# A nanobody against XisI, one side chain at a time

The target is the XisI protein from Cyanophyceae: MDTQLKYQGIIKTVLQNHANYRATLPDGYTSQVIFDDERGHYLVLDFGWSGNKYLHATPIHLSLVVDKVWIQCDETEEGIATDLMEAGIPKEDIVLGFRYPKIRKYTGFAVAAPVPPFLDLAPSSIPIVTTIGLKLKHRLQL

The binder starts as this nanobody: QVQLQESGGGLVQPGGSLRLSCAASGTDLSLAITGWYRQAPGKERELVASIFFRGRTKYAESVEGRFTISRDNVKNTLYLQMNSLKPEDTAMYYCRDFQYNSWGQGTQVTVSS

Modelled complex:
């Protein structure tokens, strides 16, 4: 089983457990998962009314990039990283995405691997010096 | 198909102890958040203990220090050790698997004064 498929399964199991657990909390909000394997994004989404208060929040957001699990958002009490490690993702494959990139080396978790090249939406993936109107702009991502 | 079967309930005097068991099939409890709920007559079902991946535990304030949740991964069985039992602990006790939202049928605990 390749690492990506393995990590996808672990992420889905961990997040489904959390969403189902969160749905039982007495505040009455809906908690559901959203999984996008194609884009590598995995969410727990909380939303709805509790009394006269409306909530829409994403307490957990994980992304899977080049066999690393990025924690983009984690509002759990004891940290989602612990749950991922307990379910079988090694610490060196977890990135604390919410931490400033230059301090990640001090966390004991992984630092980012180089970001894979963005897929071009245009026919050419190589800049052509003589091509007048076709410049692709890359957003720096960490 | 997930199946959860509770056992170990019964009648006990105040201050006594009981150990509840929940045997599972169709799910791997080591890969799930699981918990014990109770429902007293006329009250809503309440979570009293939960155990997370690799054995992290949480307890309702009313049972902390008296109840201990644990799991045997070889037997695929969840336990609730209940010590220093009180009449207000009288309830039907249910185990729950949060991966599939599965429930057992319950086991009655009665603490008679």
């Amino acid at each position: 089983m390749d690492t990506q498929l393995k990590y996808q399964g672990i992420i889905k199991t961990v997040l489904q457990n959390h969403a189902n657990y969160r749905a039982t909390l007495p505040d009455g909000y809906t908690s559901q998962v959203i999984f996008d394997d194609e884009r590598g994004h995995y969410l727990v989404l909380d939303f709805g009314w509790s009394g006269n208060k409306y909530l829409h929040a994403t307490p957990i957001h994980l992304s899977l990039v080049v066999d690393k699990v990025w924690i983009q958002c984690d509002e759990t009490e004891e940290g989602i990283a612990t749950d991922l490690m307990e379910a079988g993702i090694p610490k060196e494959d977890i990135v604390l995405g919410f931490r400033y990139p230059k301090i990640r080396k001090y966390t004991g978790f992984a630092v980012a691997a180089p970001v894979p090249p963005f897929l071009d939406l245009a026919p050419s993936s190589i800049p052509i010096v003589t091509t007048i109107g076709l410049k692709l702009k890359h957003r720096l991502q960490l | 198909q997930v199946q959860l079967q509770e056992s170990g309930g019964g009648l006990v005097q105040p201050g006594g102890s009981l150990r509840l068991s929940c045997a599972a099939s169709g799910t791997d409890l080591s890969l799930a958040i699981t918990g014990w709920y109770r429902q007293a007559p006329g009250k809503e079902r309440e979570l009293v203990a939960s155990i997370f991946f690799r054995g992290r535990t949480k307890y309702a304030e009313s049972v902390e220090g008296r109840f201990t949740i644990s799991r045997d991964n070889v037997k695929n069985t969840l336990y609730l050790q209940m010590n220093s039992l009180k009449p207000e602990d009288t309830a039907m006790y249910y185990c729950r698997d949060f991966q599939y939202n599965s429930w057992g049928q319950g086991t009655q605990v009665t603490v008679s004064s």

The site on the target spans a helical stretch from Thr13 to Thr24, a second from Thr82 to Ala87, and the loop residues Glu77 and Glu78. Numbering is sequential along each chain, without an antibody scheme. All structures and binding effects here are model predictions, so experiments might show something different.

Each step makes one swap in the working design, the best binder so far, and is judged against it.

## The edges of CDR1 and CDR2

The binder's Leu31 only grazes the target's Thr13 and Asn17. Is phenylalanine in place of Leu31 a good idea or a bad one for binding?

Prediction: A bad idea; binding drops. The new residue gains a backbone hydrogen bond to Asn17 and rests against the target's Ala87, so the contacts alone do not explain the loss.

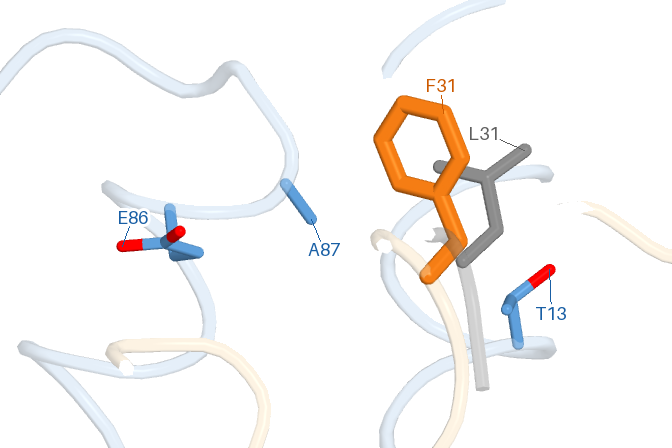
Phenylalanine in place of Leu31 near Thr13, Glu86 and Ala87, with the old side chain gray, the new one orange and the target's residues blue. Here and below, any dashes link polar atoms that lie close in one sampled model; the text counts only contacts that most of the models share.

The binder's Arg54 lies against the target's Glu86. Is lysine in place of Arg54 worth it?

Prediction: Not for binding; little change is expected. Lysine leans on the target's Thr82 instead. One long, positive side chain seems about as suitable as another, and arginine stays.

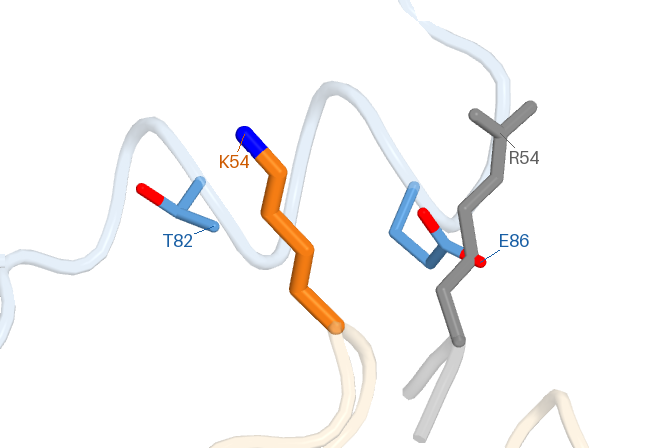
Lysine in place of Arg54, with the target's Thr82 and Glu86.

## CDR3 and the helix around Asn20

The binder's Phe98 presses against the target's Asn20 and Tyr21, and its backbone hydrogen-bonds to Asn20. Might tyrosine in place of Phe98 bind more poorly?

Prediction: Yes, poorer binding is expected. The same contacts remain. Perhaps the added hydroxyl gives up water without finding a partner.

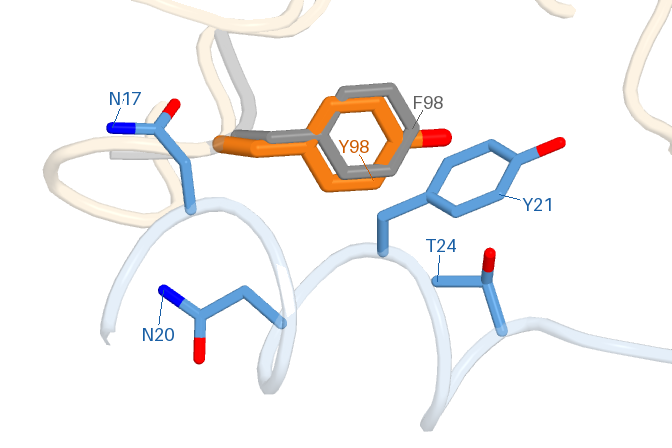
Tyrosine in place of Phe98, with the target's Asn17, Asn20, Tyr21 and Thr24.

Next door, Gln99 touches the target's Asn17 and makes backbone hydrogen bonds to Asn17 and Asn20. Valine in place of Gln99: good idea or bad?

Prediction: A bad idea; binding falls sharply. Valine still touches Asn17 but loses the hydrogen bond to it, and the binder's Ile33 leaves the target's His18. New salt bridges from the binder's Arg54 to the target's Glu78 and Asp83 do not compensate. Branching so near the backbone may disturb how the loop sits.

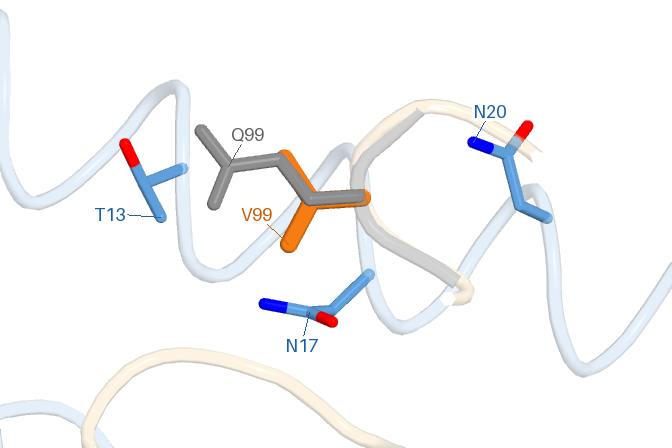
Valine in place of Gln99, with the target's Thr13, Asn17 and Asn20.

Return to Phe98, with its ring against the target's Asn20 and Tyr21. Is proline in place of Phe98 worth trying?

Prediction: Probably not; binding is expected to fall steeply. No reliable bound arrangement emerges. Proline removes the aromatic ring, restricts the backbone and has no amide hydrogen to donate, any of which could unsettle the grip on Asn20.

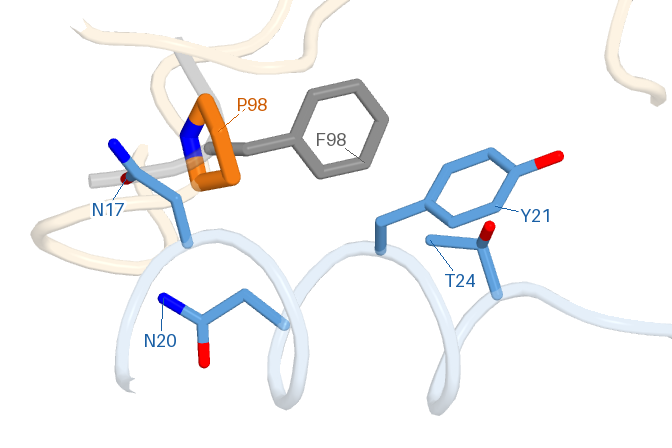
Proline in place of Phe98, with the target's Asn17, Asn20, Tyr21 and Thr24.

The binder's Asn101 both touches and hydrogen-bonds to the target's Asn20. Might phenylalanine in place of Asn101 weaken binding?

Prediction: Yes, severely. The binder's position on the target becomes uncertain. A bulky ring cannot replace the amide's hydrogen bonding and may crowd this polar spot.

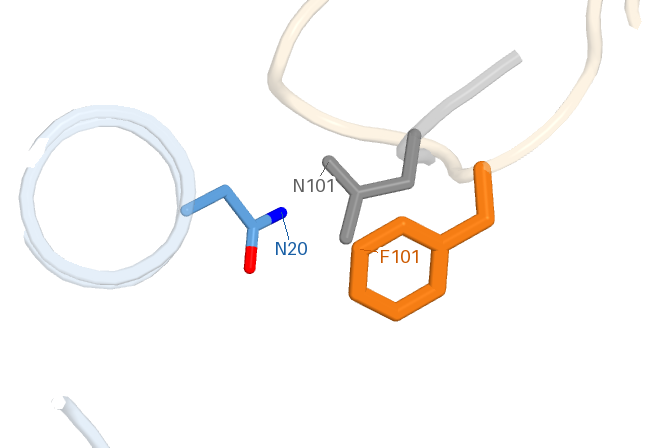
Phenylalanine in place of Asn101, with the target's Asn20.

## CDR2 and CDR1 across the two helices

The binder's Phe53 spans both helices, contacting the target's Val14, Asn17, Asp83 and Glu86. Is arginine in place of Phe53 a good idea?

Prediction: A bad one; binding drops sharply. The complex has no convincing arrangement. Although two of those neighbors are acidic, the space beside Val14 probably suits a nonpolar group better than a charge.

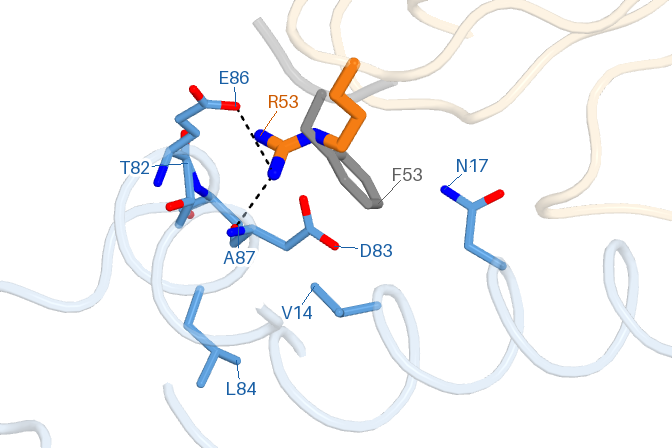
Arginine in place of Phe53, with target residues including Val14, Asn17, Asp83 and Glu86.

With Phe53 still touching those four target residues, is serine in place of Phe53 worth it?

Prediction: Probably not; a large loss is expected. Serine hydrogen-bonds to Asp83 and Glu86 but gives up Val14 and Asn17. Elsewhere, the binder's Phe98 reaches the target's Thr24, while Arg54 leaves Glu86. The new hydrogen bonds apparently cannot repay the lost nonpolar bulk.

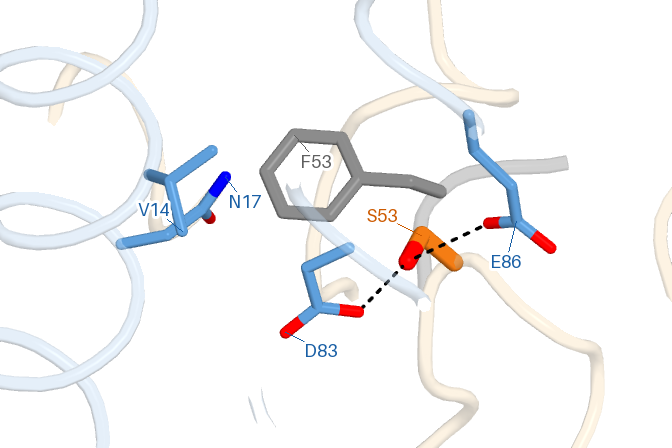
Serine in place of Phe53, with the target's Val14, Asn17, Asp83 and Glu86.

The neighboring Phe52 rests on the target's Tyr21. Might valine in place of Phe52 bind more poorly?

Prediction: Yes, much poorer binding is expected. Valine keeps no lasting contact with the target, and the binder's Ile33 loses the target's His18. Valine is nonpolar but probably too short to reach Tyr21.

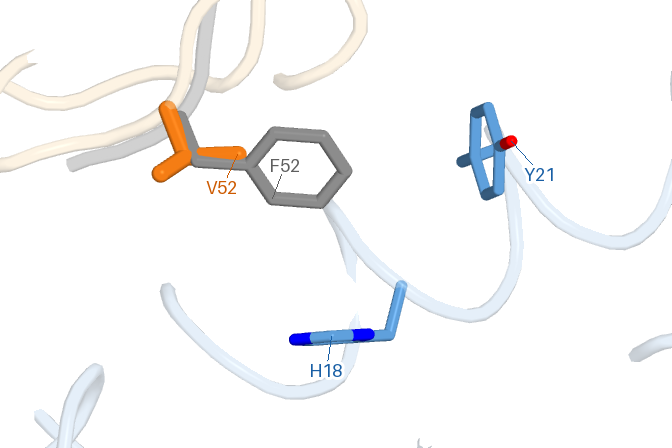
Valine in place of Phe52, with the target's His18 and Tyr21.

In CDR1, Ile33 nestles against the target's Asn17, His18 and Tyr21, with a backbone hydrogen bond to Asn17. Methionine in place of Ile33: good idea or bad?

Prediction: Bad; binding drops. Methionine keeps those contacts, and the binder gains hydrogen bonds from Tyr37 to the target's Thr24 and from the Arg54 backbone to the target's Glu86. However, Gln99 loses its backbone bond to the target's Asn20. The longer, more flexible chain may shift the fit at CDR3's expense.

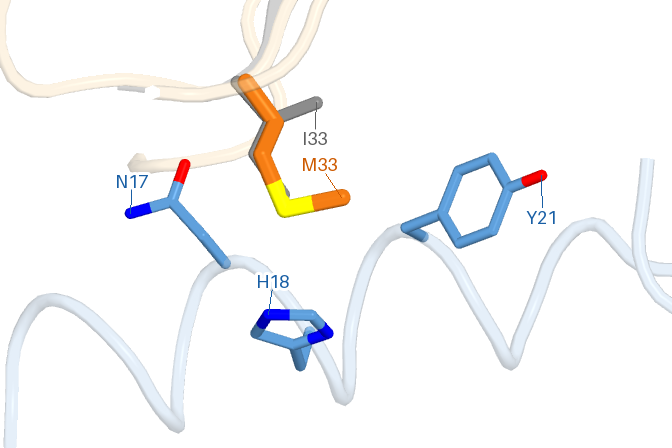
Methionine in place of Ile33, with the target's Asn17, His18 and Tyr21.

The binder's Thr34 makes no sustained contact with the target. Is serine in place of Thr34 worth a try?

Prediction: Probably not; binding is expected to fall. Serine also stays clear of the target, yet the adjacent Ile33 loses the target's His18. Threonine's methyl group may help hold its neighbor in position.

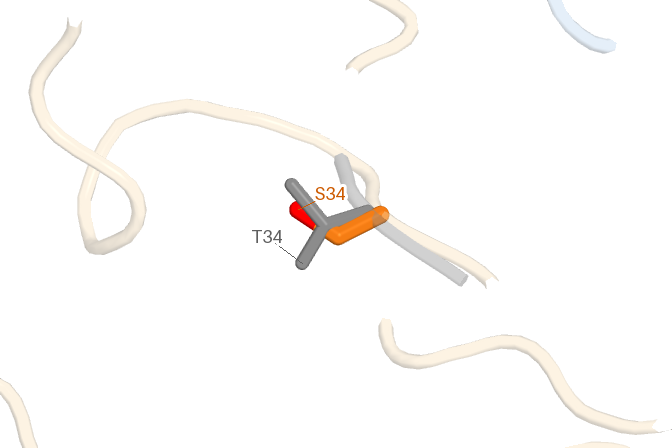
Serine in place of Thr34, with no target residue close enough to draw.

Consider Phe52 again, lying against the target's Tyr21. Might asparagine in place of Phe52 weaken binding?

Prediction: Yes, greatly. Asparagine leaves Tyr21 and hydrogen-bonds to the target's Glu78, which also gains a salt bridge and a hydrogen bond from the binder's Arg54. As with valine, losing the ring against Tyr21 is the likely cost.

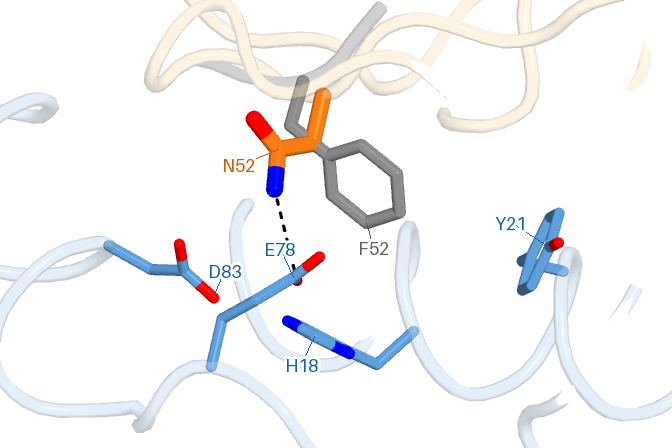
Asparagine in place of Phe52, with the target's His18, Tyr21, Glu78 and Asp83.

## The helix faces beside CDR3 and CDR2

The working design is still the starting sequence, whose Gln99 touches the target's Asn17 and bonds through its backbone to Asn17 and Asn20. Is leucine in place of Gln99 a good idea or a bad one?

Prediction: A good idea; affinity rises. Leucine preserves both backbone bonds and lies along the target's Thr13, Gln16 and Asn17. Branching one carbon farther out than valine, it probably covers more helix without disturbing the loop. This swap joins the working design.

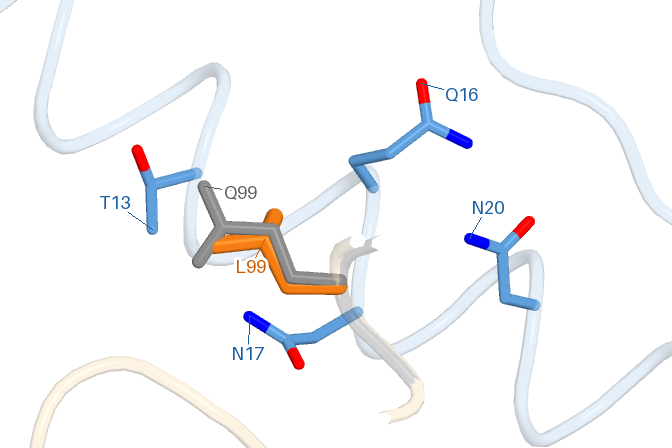
Leucine in place of Gln99, with the target's Thr13, Gln16, Asn17 and Asn20.

Phe53 still bridges the target's Val14, Asn17, Asp83 and Glu86. Is isoleucine in place of Phe53 worth it?

Prediction: Not for binding, which should stay about level. Isoleucine keeps all but Asn17. The binder's Leu31 and Phe52 pick up the target's Ala87 and His18, respectively, while Arg54 leaves Glu86. Set beside arginine and serine, this suggests that nonpolar bulk matters more here than aromaticity. Phenylalanine stays.

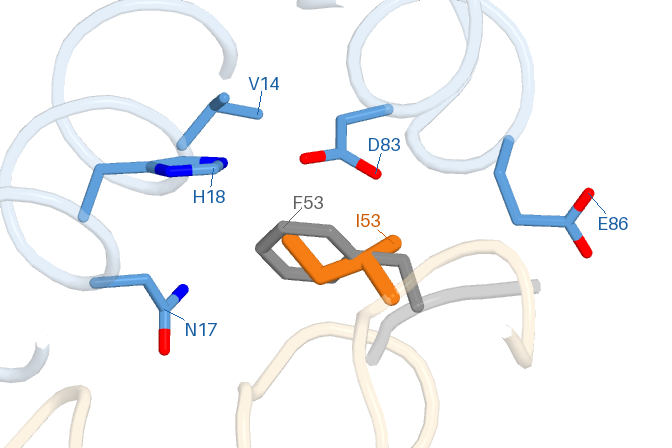
Isoleucine in place of Phe53, with the target's Val14, Asn17, His18, Asp83 and Glu86.

In the working design, Arg54 lies against the target's Thr82 and Glu86. Might serine in place of Arg54 bind more poorly?

Prediction: No; it should bind better. Serine only brushes Thr82, Asp83 and Glu86, but the binder's Leu31 now meets the target's Ala87, and its Lys58 settles against the target's Glu78. Removing a long side chain, which lysine did not do, may let the neighboring loops seat better. The working design keeps this swap.

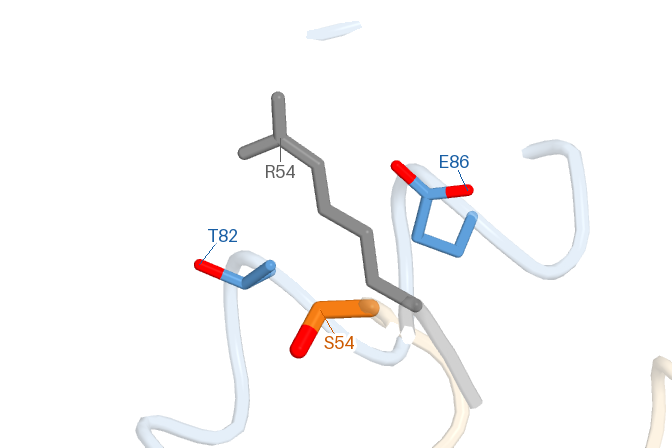
Serine in place of Arg54, with the target's Thr82 and Glu86.

The new Ser54 skims the target's Thr82, Asp83 and Glu86. Aspartate in place of Ser54: good idea or bad?

Prediction: Bad; binding falls steeply. No dependable bound arrangement is found. Aspartate is short too, but its negative charge is probably repelled by Asp83 and Glu86. Serine stays.

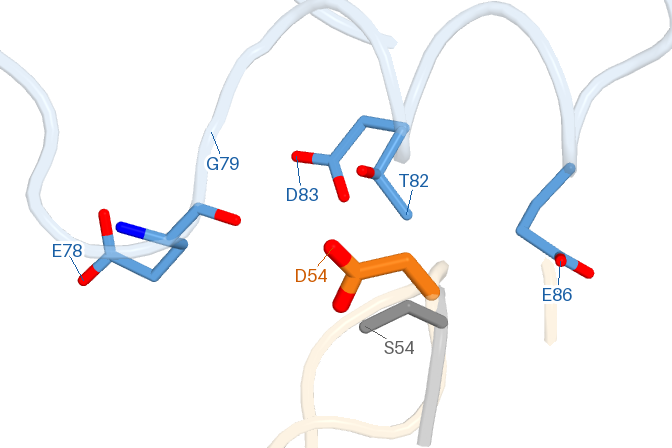
Aspartate in place of Ser54, laid onto the earlier design's pose, with the target's Glu78, Thr82, Asp83 and Glu86.

## The whole interface

The best design carries leucine in place of Gln99 and serine in place of Arg54. Its interface is modelled with confidence, and it is predicted to bind far better than the start.

Its sequence is: QVQLQESGGGLVQPGGSLRLSCAASGTDLSLAITGWYRQAPGKERELVASIFFSGRTKYAESVEGRFTISRDNVKNTLYLQMNSLKPEDTAMYYCRDFLYNSWGQGTQVTVSS

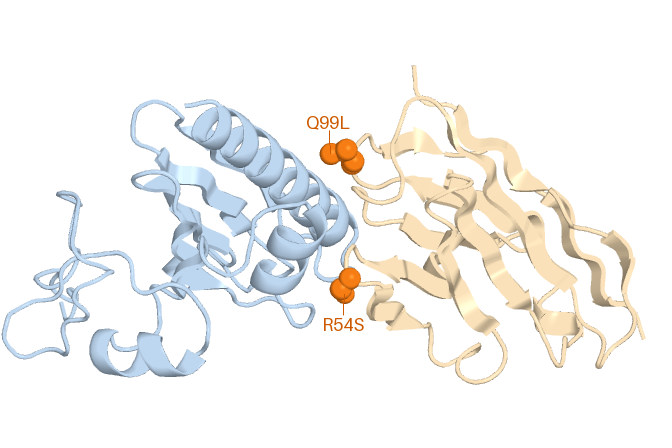
The final complex, with the target pale blue, the binder pale orange and the side chains that differ from the start as orange spheres.

What does this target want? The predictions favor nonpolar side chains against its helices: Ile33 and the rings of Phe52 and Phe98 around the target's Tyr21, phenylalanine or isoleucine at binder position 53 beside the target's Val14, and Leu99 along the target's Thr13, Gln16 and Asn17. Backbone hydrogen bonds from binder positions 31, 33, 98 and 99 hold the target's Asn17 and Asn20. On the acidic side, the favored design has a small, neutral residue at 54, with Arg56 and Lys58 facing the target's Glu77 and Glu78, though neither of those two is varied.

The predictions also favor keeping the binder's Leu31, Thr34 and Asn101. They argue against shrinking 52, putting serine or arginine at 53, placing a negative charge at 54, and using methionine at 33, tyrosine or proline at 98, or valine at 99. Here, extra hydrogen bonds and salt bridges do not make up for lost nonpolar fit in the predicted binding.